Minibinder design against the C-deglycosylation enzyme beta subunit

The target was the C-deglycosylation enzyme beta subunit from the Bacteroidota/Chlorobiota group.

Target sequence, possibly one domain of the protein: MFEKYMIVENDAENIIENGKVTAFKFGARLPYYRGIALSLVEDIVIKVDGEDVPRETIKFSAHGNTYTLKEMETETEDRWNMGEVAYITVEKEGGLPKGEHKVFMLLNMRIAYLPFPSIRKSEKTVAIA

Starting minibinder, 63 residues: DPYIKEEIKELLEAFEEAGFSKHKDELKKAFAKALEENKGKSLKEKVEALEEAFEKEYEKYSQ

Predicted structure:
Amino acid sequence: MFEKYMIVENDAENIIENGKVTAFKFGARLPYYRGIALSLVEDIVIKVDGEDVPRETIKFSAHGNTYTLKEMETETEDRWNMGEVAYITVEKEGGLPKGEHKVFMLLNMRIAYLPFPSIRKSEKTVAIA
Amino acid sequence: DPYIKEEIKELLEAFEEAGFSKHKDELKKAFAKALEENKGKSLKEKVEALEEAFEKEYEKYSQ
């Protein structure tokens, strides 16, 4: 449900810190009909051009806050809201080369009244300028 | 099935919150069709079918 809107195609860029490219990021929309607390995000799996991204390099940013996936496990107060663009940052020395890249994203959500995980998947081409 | 009833309740509430209350009967018909087409399937498959039906109806009225 709503997976086709999850990856924001025109919202990807490299991150520069102290004159060095240290990461890249892309925009993501919650593929669900209601917002969820961040602790209900069970996992985020990213692949770029078919290659797995190490889980420890993934960060989630919303509302001026940035979290590792481990930190999200206990974040019961902050939320990913419906229609809201959050940012997925991947720490990677040198970021991504300029040009087009295929980004795969799997989102695993825990929905409290369902006895199984809610999985969303999408793959989109994004451009790094 | 109590999981199916709760899922339908949650989806109907979200539809009303989006301002689509006038179209609630169409959504209920879409849910009934989805459940009939998935009769005998797993709870997960039925929930996914309901969510797909919801998305299709939601997109008709969203801008």

All structures and effects here were computed, so each outcome rests on a prediction and not on an experiment.

In the first step, when glutamate 6 to arginine was introduced into the starting binder, predicted binding improved. This helix 1 position lay against the target's Tyr113 both before and after, so the contacts alone did not explain the gain. Arginine may have suited the aromatic ring better, or eased repulsion among the nearby binder glutamates. The Arg6 design became the running best.

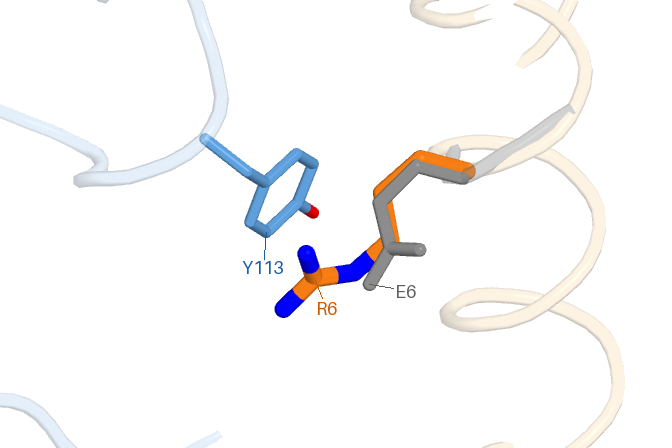
Glutamate 6 to arginine beside target Tyr113, with the old side chain gray, the new one orange and target residues blue. Throughout, dashed lines are the polar contacts of just the one model drawn; the description keeps to bonds found in a majority of the models.

Due to leucine 11 to isoleucine and glutamate 51 to glutamine, made together in step 2, the modelled interaction was reinforced. In helix 1, Ile11 kept the leucine's contact with target Tyr33. In helix 3, Gln51 exchanged contact with target Met1 for Tyr33, and a salt bridge to target Arg120 for a hydrogen bond. Binder Glu7 also gained packing and a hydrogen bond with Tyr33, while binder Glu59 lost its salt bridge to target Lys4. A closer fit around Tyr33 was a plausible cause, though neither mutation could be credited alone. Both were carried forward.

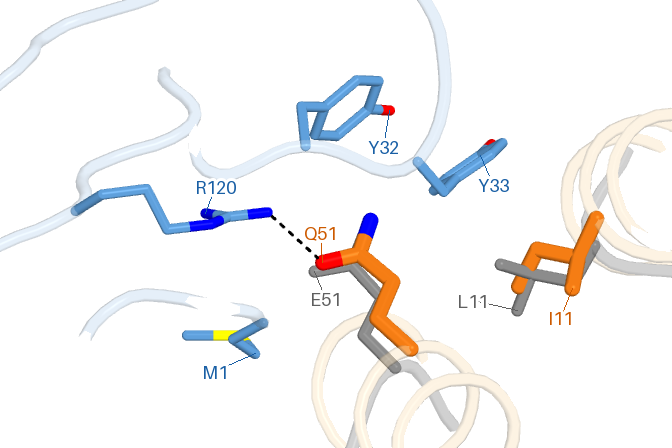
Leucine 11 to isoleucine and glutamate 51 to glutamine, with target Met1, Tyr32, Tyr33 and Arg120.

With glutamate 13 to glutamine in step 3, the predicted affinity of the running best was retained. The helix 1 glutamate had formed a salt bridge with target Arg34, which the neutral glutamine only grazed. That bridge seemed dispensable, perhaps because binder Glu10 and Glu17 also paired with Arg34. The mutation was not kept.

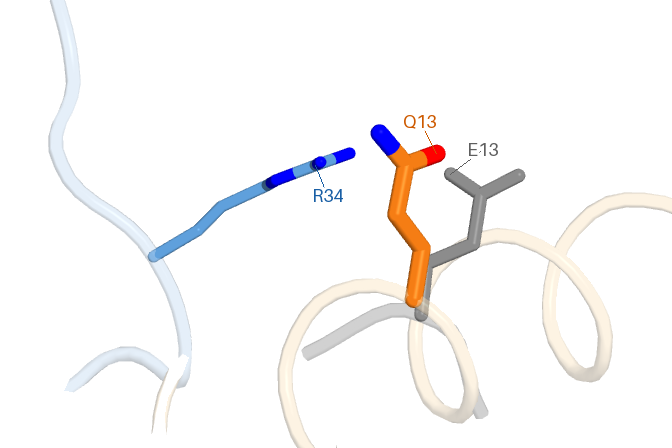
Glutamate 13 to glutamine, with target Arg34.

The expected effect on affinity of glutamate 13 to tryptophan, in step 4, was detrimental. The indole rested against target Arg34 in place of the salt bridge. Since glutamine had given up the same bridge without penalty, the cost probably came from placing a bulky, largely nonpolar ring in a charged patch. Glu13 stayed.

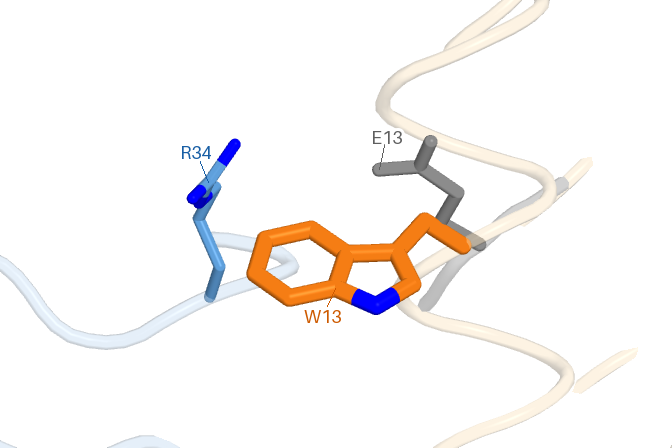
Glutamate 13 to tryptophan, with target Arg34.

In step 5 the binder took on glutamate 48 to leucine and glutamate 59 to aspartate, and its modelled engagement with the target was impaired. Both sat in helix 3, where position 48 had no consistent target contact in either form. Asp59 kept the hydrogen bond to target Tyr5 and formed a salt bridge with target Lys4, but no longer packed against Tyr5. Binder Leu43 also lost contact with target Phe116. The lost packing may have outweighed the new bridge, although the two mutations could not be separated. Both were dropped.

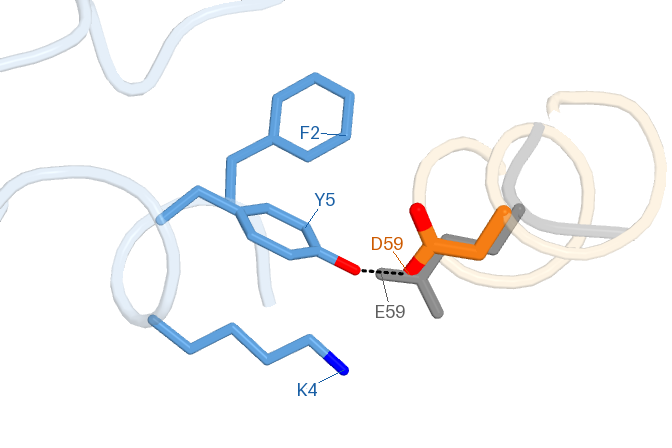
Glutamate 59 to aspartate, with target Phe2, Lys4 and Tyr5.

Step 6 paired glutamate 13 to aspartate with phenylalanine 54 to tryptophan, and the prediction was unchanged binding relative to the running best. The shorter Asp13 scarcely reached target Arg34 and lost the salt bridge. In helix 3, Trp54 kept the phenylalanine's contacts with target Phe2 and Tyr33 and added Met82. The wider contact brought no net gain, though opposing effects could have cancelled. Neither mutation was adopted.

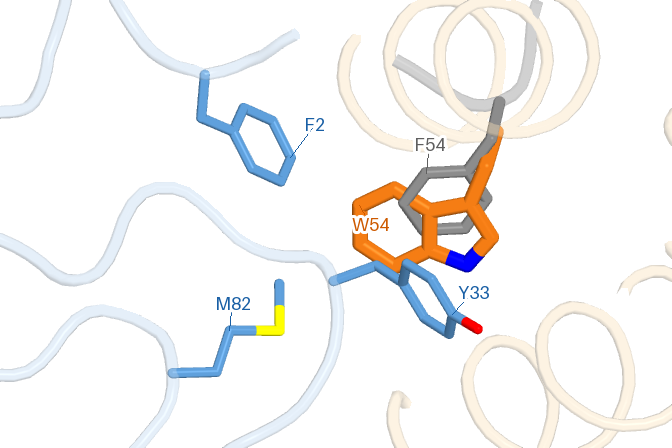
Phenylalanine 54 to tryptophan, with target Phe2, Tyr33 and Met82.

When lysine 44 to valine was introduced in step 7, predicted binding held steady. Either side chain lay against target Phe116 from helix 3, suggesting that this contact used the lysine's hydrocarbon stem and did not need its charge. The running best kept Lys44.

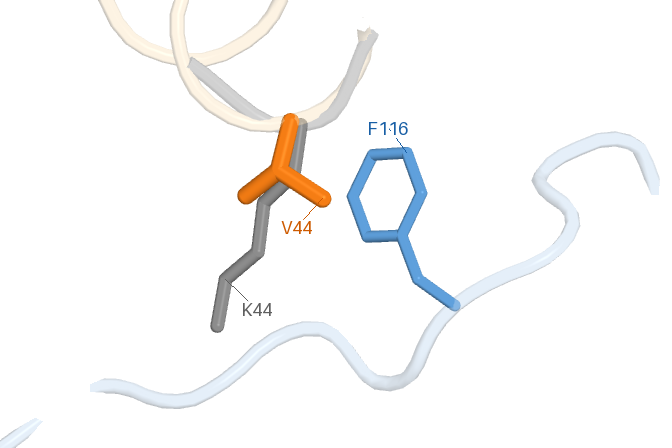
Lysine 44 to valine, with target Phe116.

Due to glutamate 48 to aspartate and tyrosine 58 to methionine in step 8, the computed interaction was undermined. Position 48 again made no lasting target contact. Tyr58, late in helix 3, had packed against target Phe2 and Met82, whereas methionine only brushed Met82. Loss of the ring's broad surface was the likelier cause, though this step did not isolate it. A regained salt bridge from binder Glu59 to target Lys4 did not compensate, and the pair was discarded.

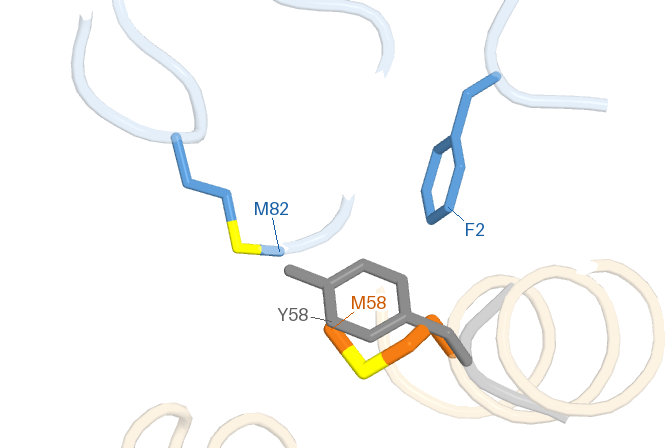
Tyrosine 58 to methionine, with target Phe2 and Met82.

With arginine 6 to glutamate in step 9, predicted affinity was diminished versus the running best. This reversal of the first step left position 6 against target Tyr113 and restored the bridge from binder Glu59 to target Lys4. The contacts again offered no clear explanation, but the preference for arginine over glutamate had now held in two backgrounds. Arg6 remained.

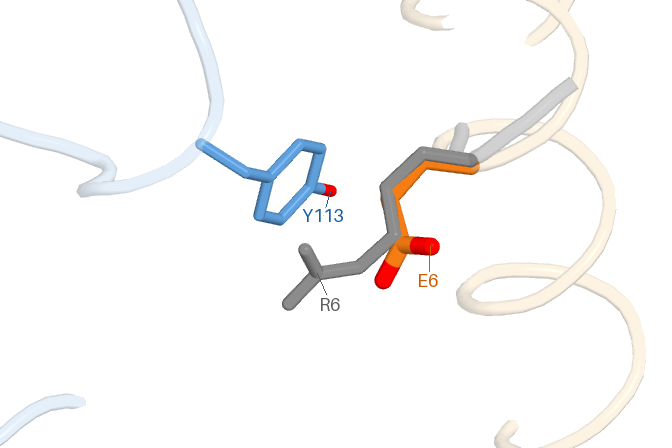
Arginine 6 to glutamate, with target Tyr113.

The expected effect on affinity of glutamate 55 to aspartate, in step 10, was unfavorable. From helix 3, Glu55 had packed against target Met1 and Phe2 and hydrogen-bonded to the backbone of both. Aspartate kept only the interactions with Met1. Because the charge was the same, the loss pointed to reach, aspartate being one methylene shorter. Glu55 was retained.

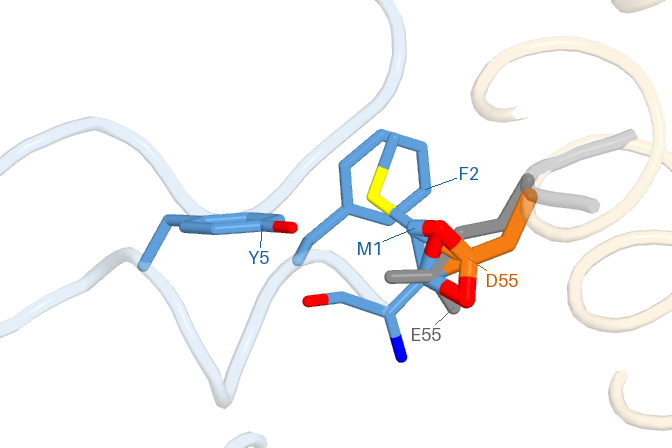
Glutamate 55 to aspartate, with target Met1, Phe2 and Tyr5.

In step 11 the binder took on tyrosine 58 to aspartate, and its modelled engagement was severely impaired. Packing against target Phe2 and Met82 gave way to a marginal contact with Phe2. A short, charged side chain was presumably a poor cover for these nonpolar residues. Together with step 8, this suggested that the site favored a large aromatic ring, and Tyr58 stayed.

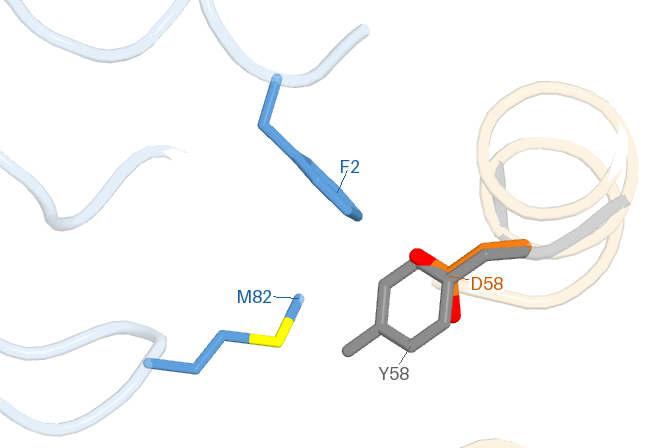
Tyrosine 58 to aspartate, with target Phe2 and Met82.

Step 12 combined lysine 39 to alanine with lysine 44 to glutamate, and binding was predicted to be about unchanged. Position 39, in a binder loop, had no stable target contact before or after. Glu44 lay against target Phe116 as lysine had, so even a reversed charge appeared acceptable there. Neither mutation was carried forward.

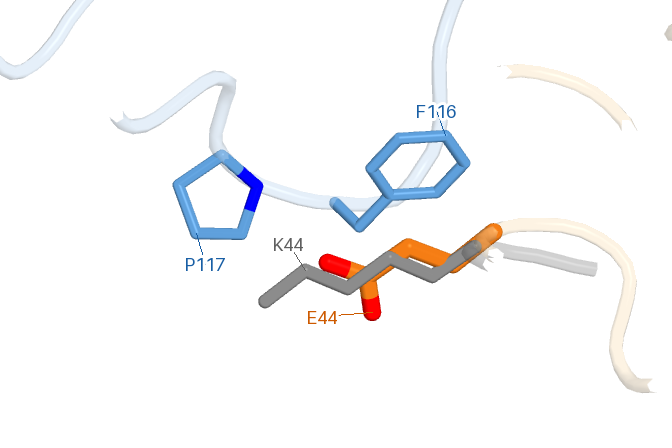
Lysine 44 to glutamate, with target Phe116 and Pro117.

When glutamate 17 to tryptophan was introduced in step 13, predicted binding declined. The salt bridge from this helix 1 position to target Arg34 disappeared, and the tryptophan found no regular partner on the target. Binder Glu7 also stopped packing against target Tyr33. This bridge may have mattered more than the one from position 13, but lost charge and added bulk could not be told apart. The mutation was set aside.

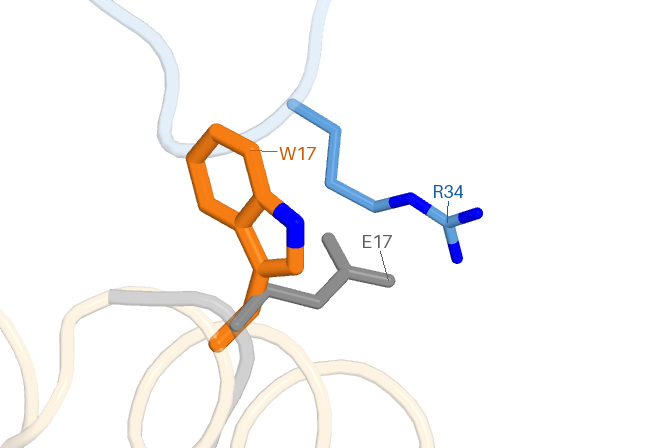
Glutamate 17 to tryptophan, with target Arg34.

Due to glutamate 7 to methionine in step 14, the computed interaction was greatly undermined. In helix 1, Glu7 had hydrogen-bonded to target Tyr33 and Tyr113 and packed against Tyr33. The mutant could not be placed reliably on the target, so its contacts were unknown. Methionine is a poor hydrogen-bond acceptor, and the mutation probably removed an anchor to two target loops at once. Glu7 was kept.

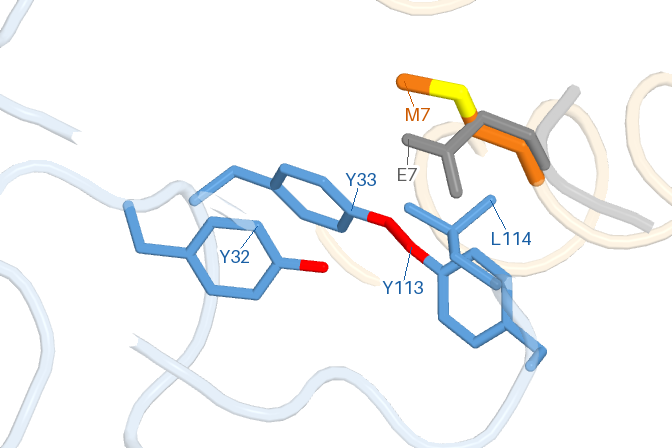
Glutamate 7 to methionine, with target Tyr32, Tyr33, Tyr113 and Leu114.

With glutamate 7 to methionine and glutamine 51 to threonine in step 15, predicted affinity was sharply diminished versus the running best. The binder's placement was again uncertain, leaving it unclear whether threonine could replace Gln51 against target Tyr33 and Arg120. Methionine at position 7 had already caused a large loss alone, so the step showed only that Thr51 did not rescue it. Both were dropped.

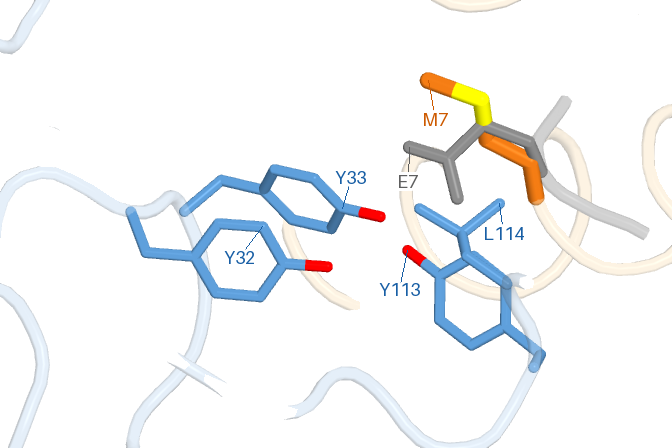
Glutamate 7 to methionine in the double mutant, with target Tyr32, Tyr33, Tyr113 and Leu114.

The expected effect on affinity of arginine 6 to tyrosine with lysine 44 to aspartate, in step 16, was strongly detrimental. Arg6 had rested on target Tyr113 and Lys44 on target Phe116, but no trustworthy arrangement emerged for the mutant complex. The earlier tolerance at position 44 cast suspicion on Tyr6, although aspartate offers less hydrocarbon surface than lysine, valine or glutamate and could also have been responsible. Neither was kept.

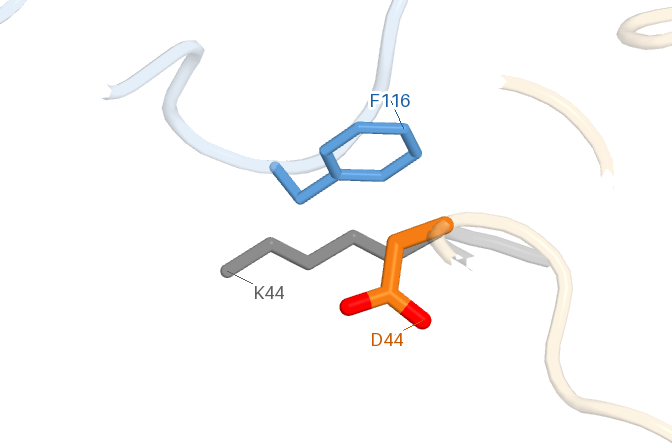
Lysine 44 to aspartate, with target Phe116.

In step 17 the binder took on phenylalanine 54 to isoleucine, and its modelled engagement was greatly enhanced. Ile54 kept contact with target Tyr33 and gave up Phe2. One helical turn away, binder Tyr58 gained packing against Tyr33 and a hydrogen bond to its backbone, while binder Glu7 gained packing against target Tyr113. Binder Glu10 lost contact with Tyr33, and Glu13 lost its bridge to target Arg34. The smaller, branched side chain may have let Tyr58 settle against the target in a way that phenylalanine and tryptophan did not. This design became the running best.

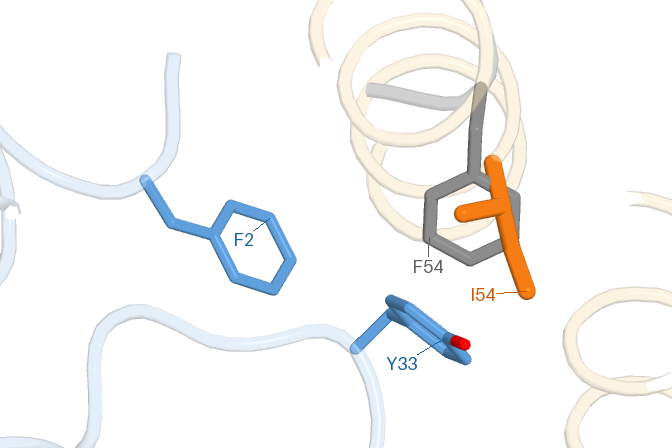
Phenylalanine 54 to isoleucine, with target Phe2 and Tyr33.

The best design overall carried Arg6, Ile11, Gln51 and Ile54, and was predicted to bind far better than the starting design.

Final sequence: DPYIKREIKEILEAFEEAGFSKHKDELKKAFAKALEENKGKSLKEKVEALQEAIEKEYEKYSQ

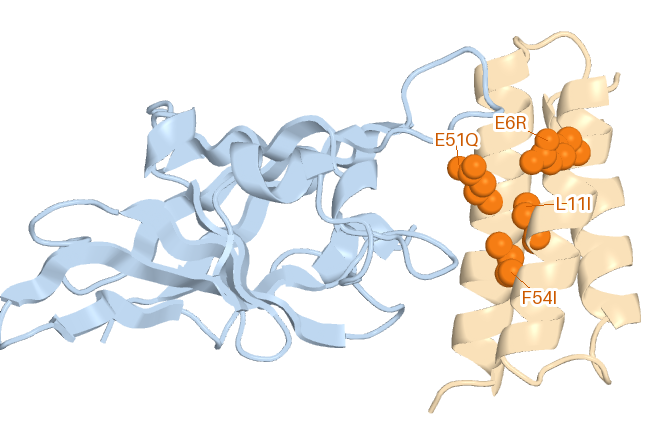
The whole final complex, with the target pale blue, the binder pale orange and side chains that differ from the start as orange spheres.

The predictions favored a binder that surrounded target Tyr33 from both helix 1 and helix 3. The clearest needs on the binder were a glutamate at 7 to hydrogen-bond with target Tyr33 and Tyr113, a tyrosine at 58 to cover target Phe2, Tyr33 and Met82, and a compact isoleucine at 54. Ile11 and Gln51 helped as a pair. The predictions also preferred arginine at 6 beside target Tyr113, glutamate at 17 facing target Arg34, and the full reach of glutamate at 55 toward the target's first residues. Binder Tyr3, Leu43 and Val47 covered the target loop from Leu114 to Phe116, but were never varied.

Binder position 44 accepted valine or glutamate, and position 13 did not need its charge. The predictions disfavored methionine at 7, tryptophan at 13 or 17, a shorter acid at 55 and loss of the ring at 58. They also gave no reason to pursue a salt bridge from position 59 to target Lys4, since every variant that restored it fared worse overall.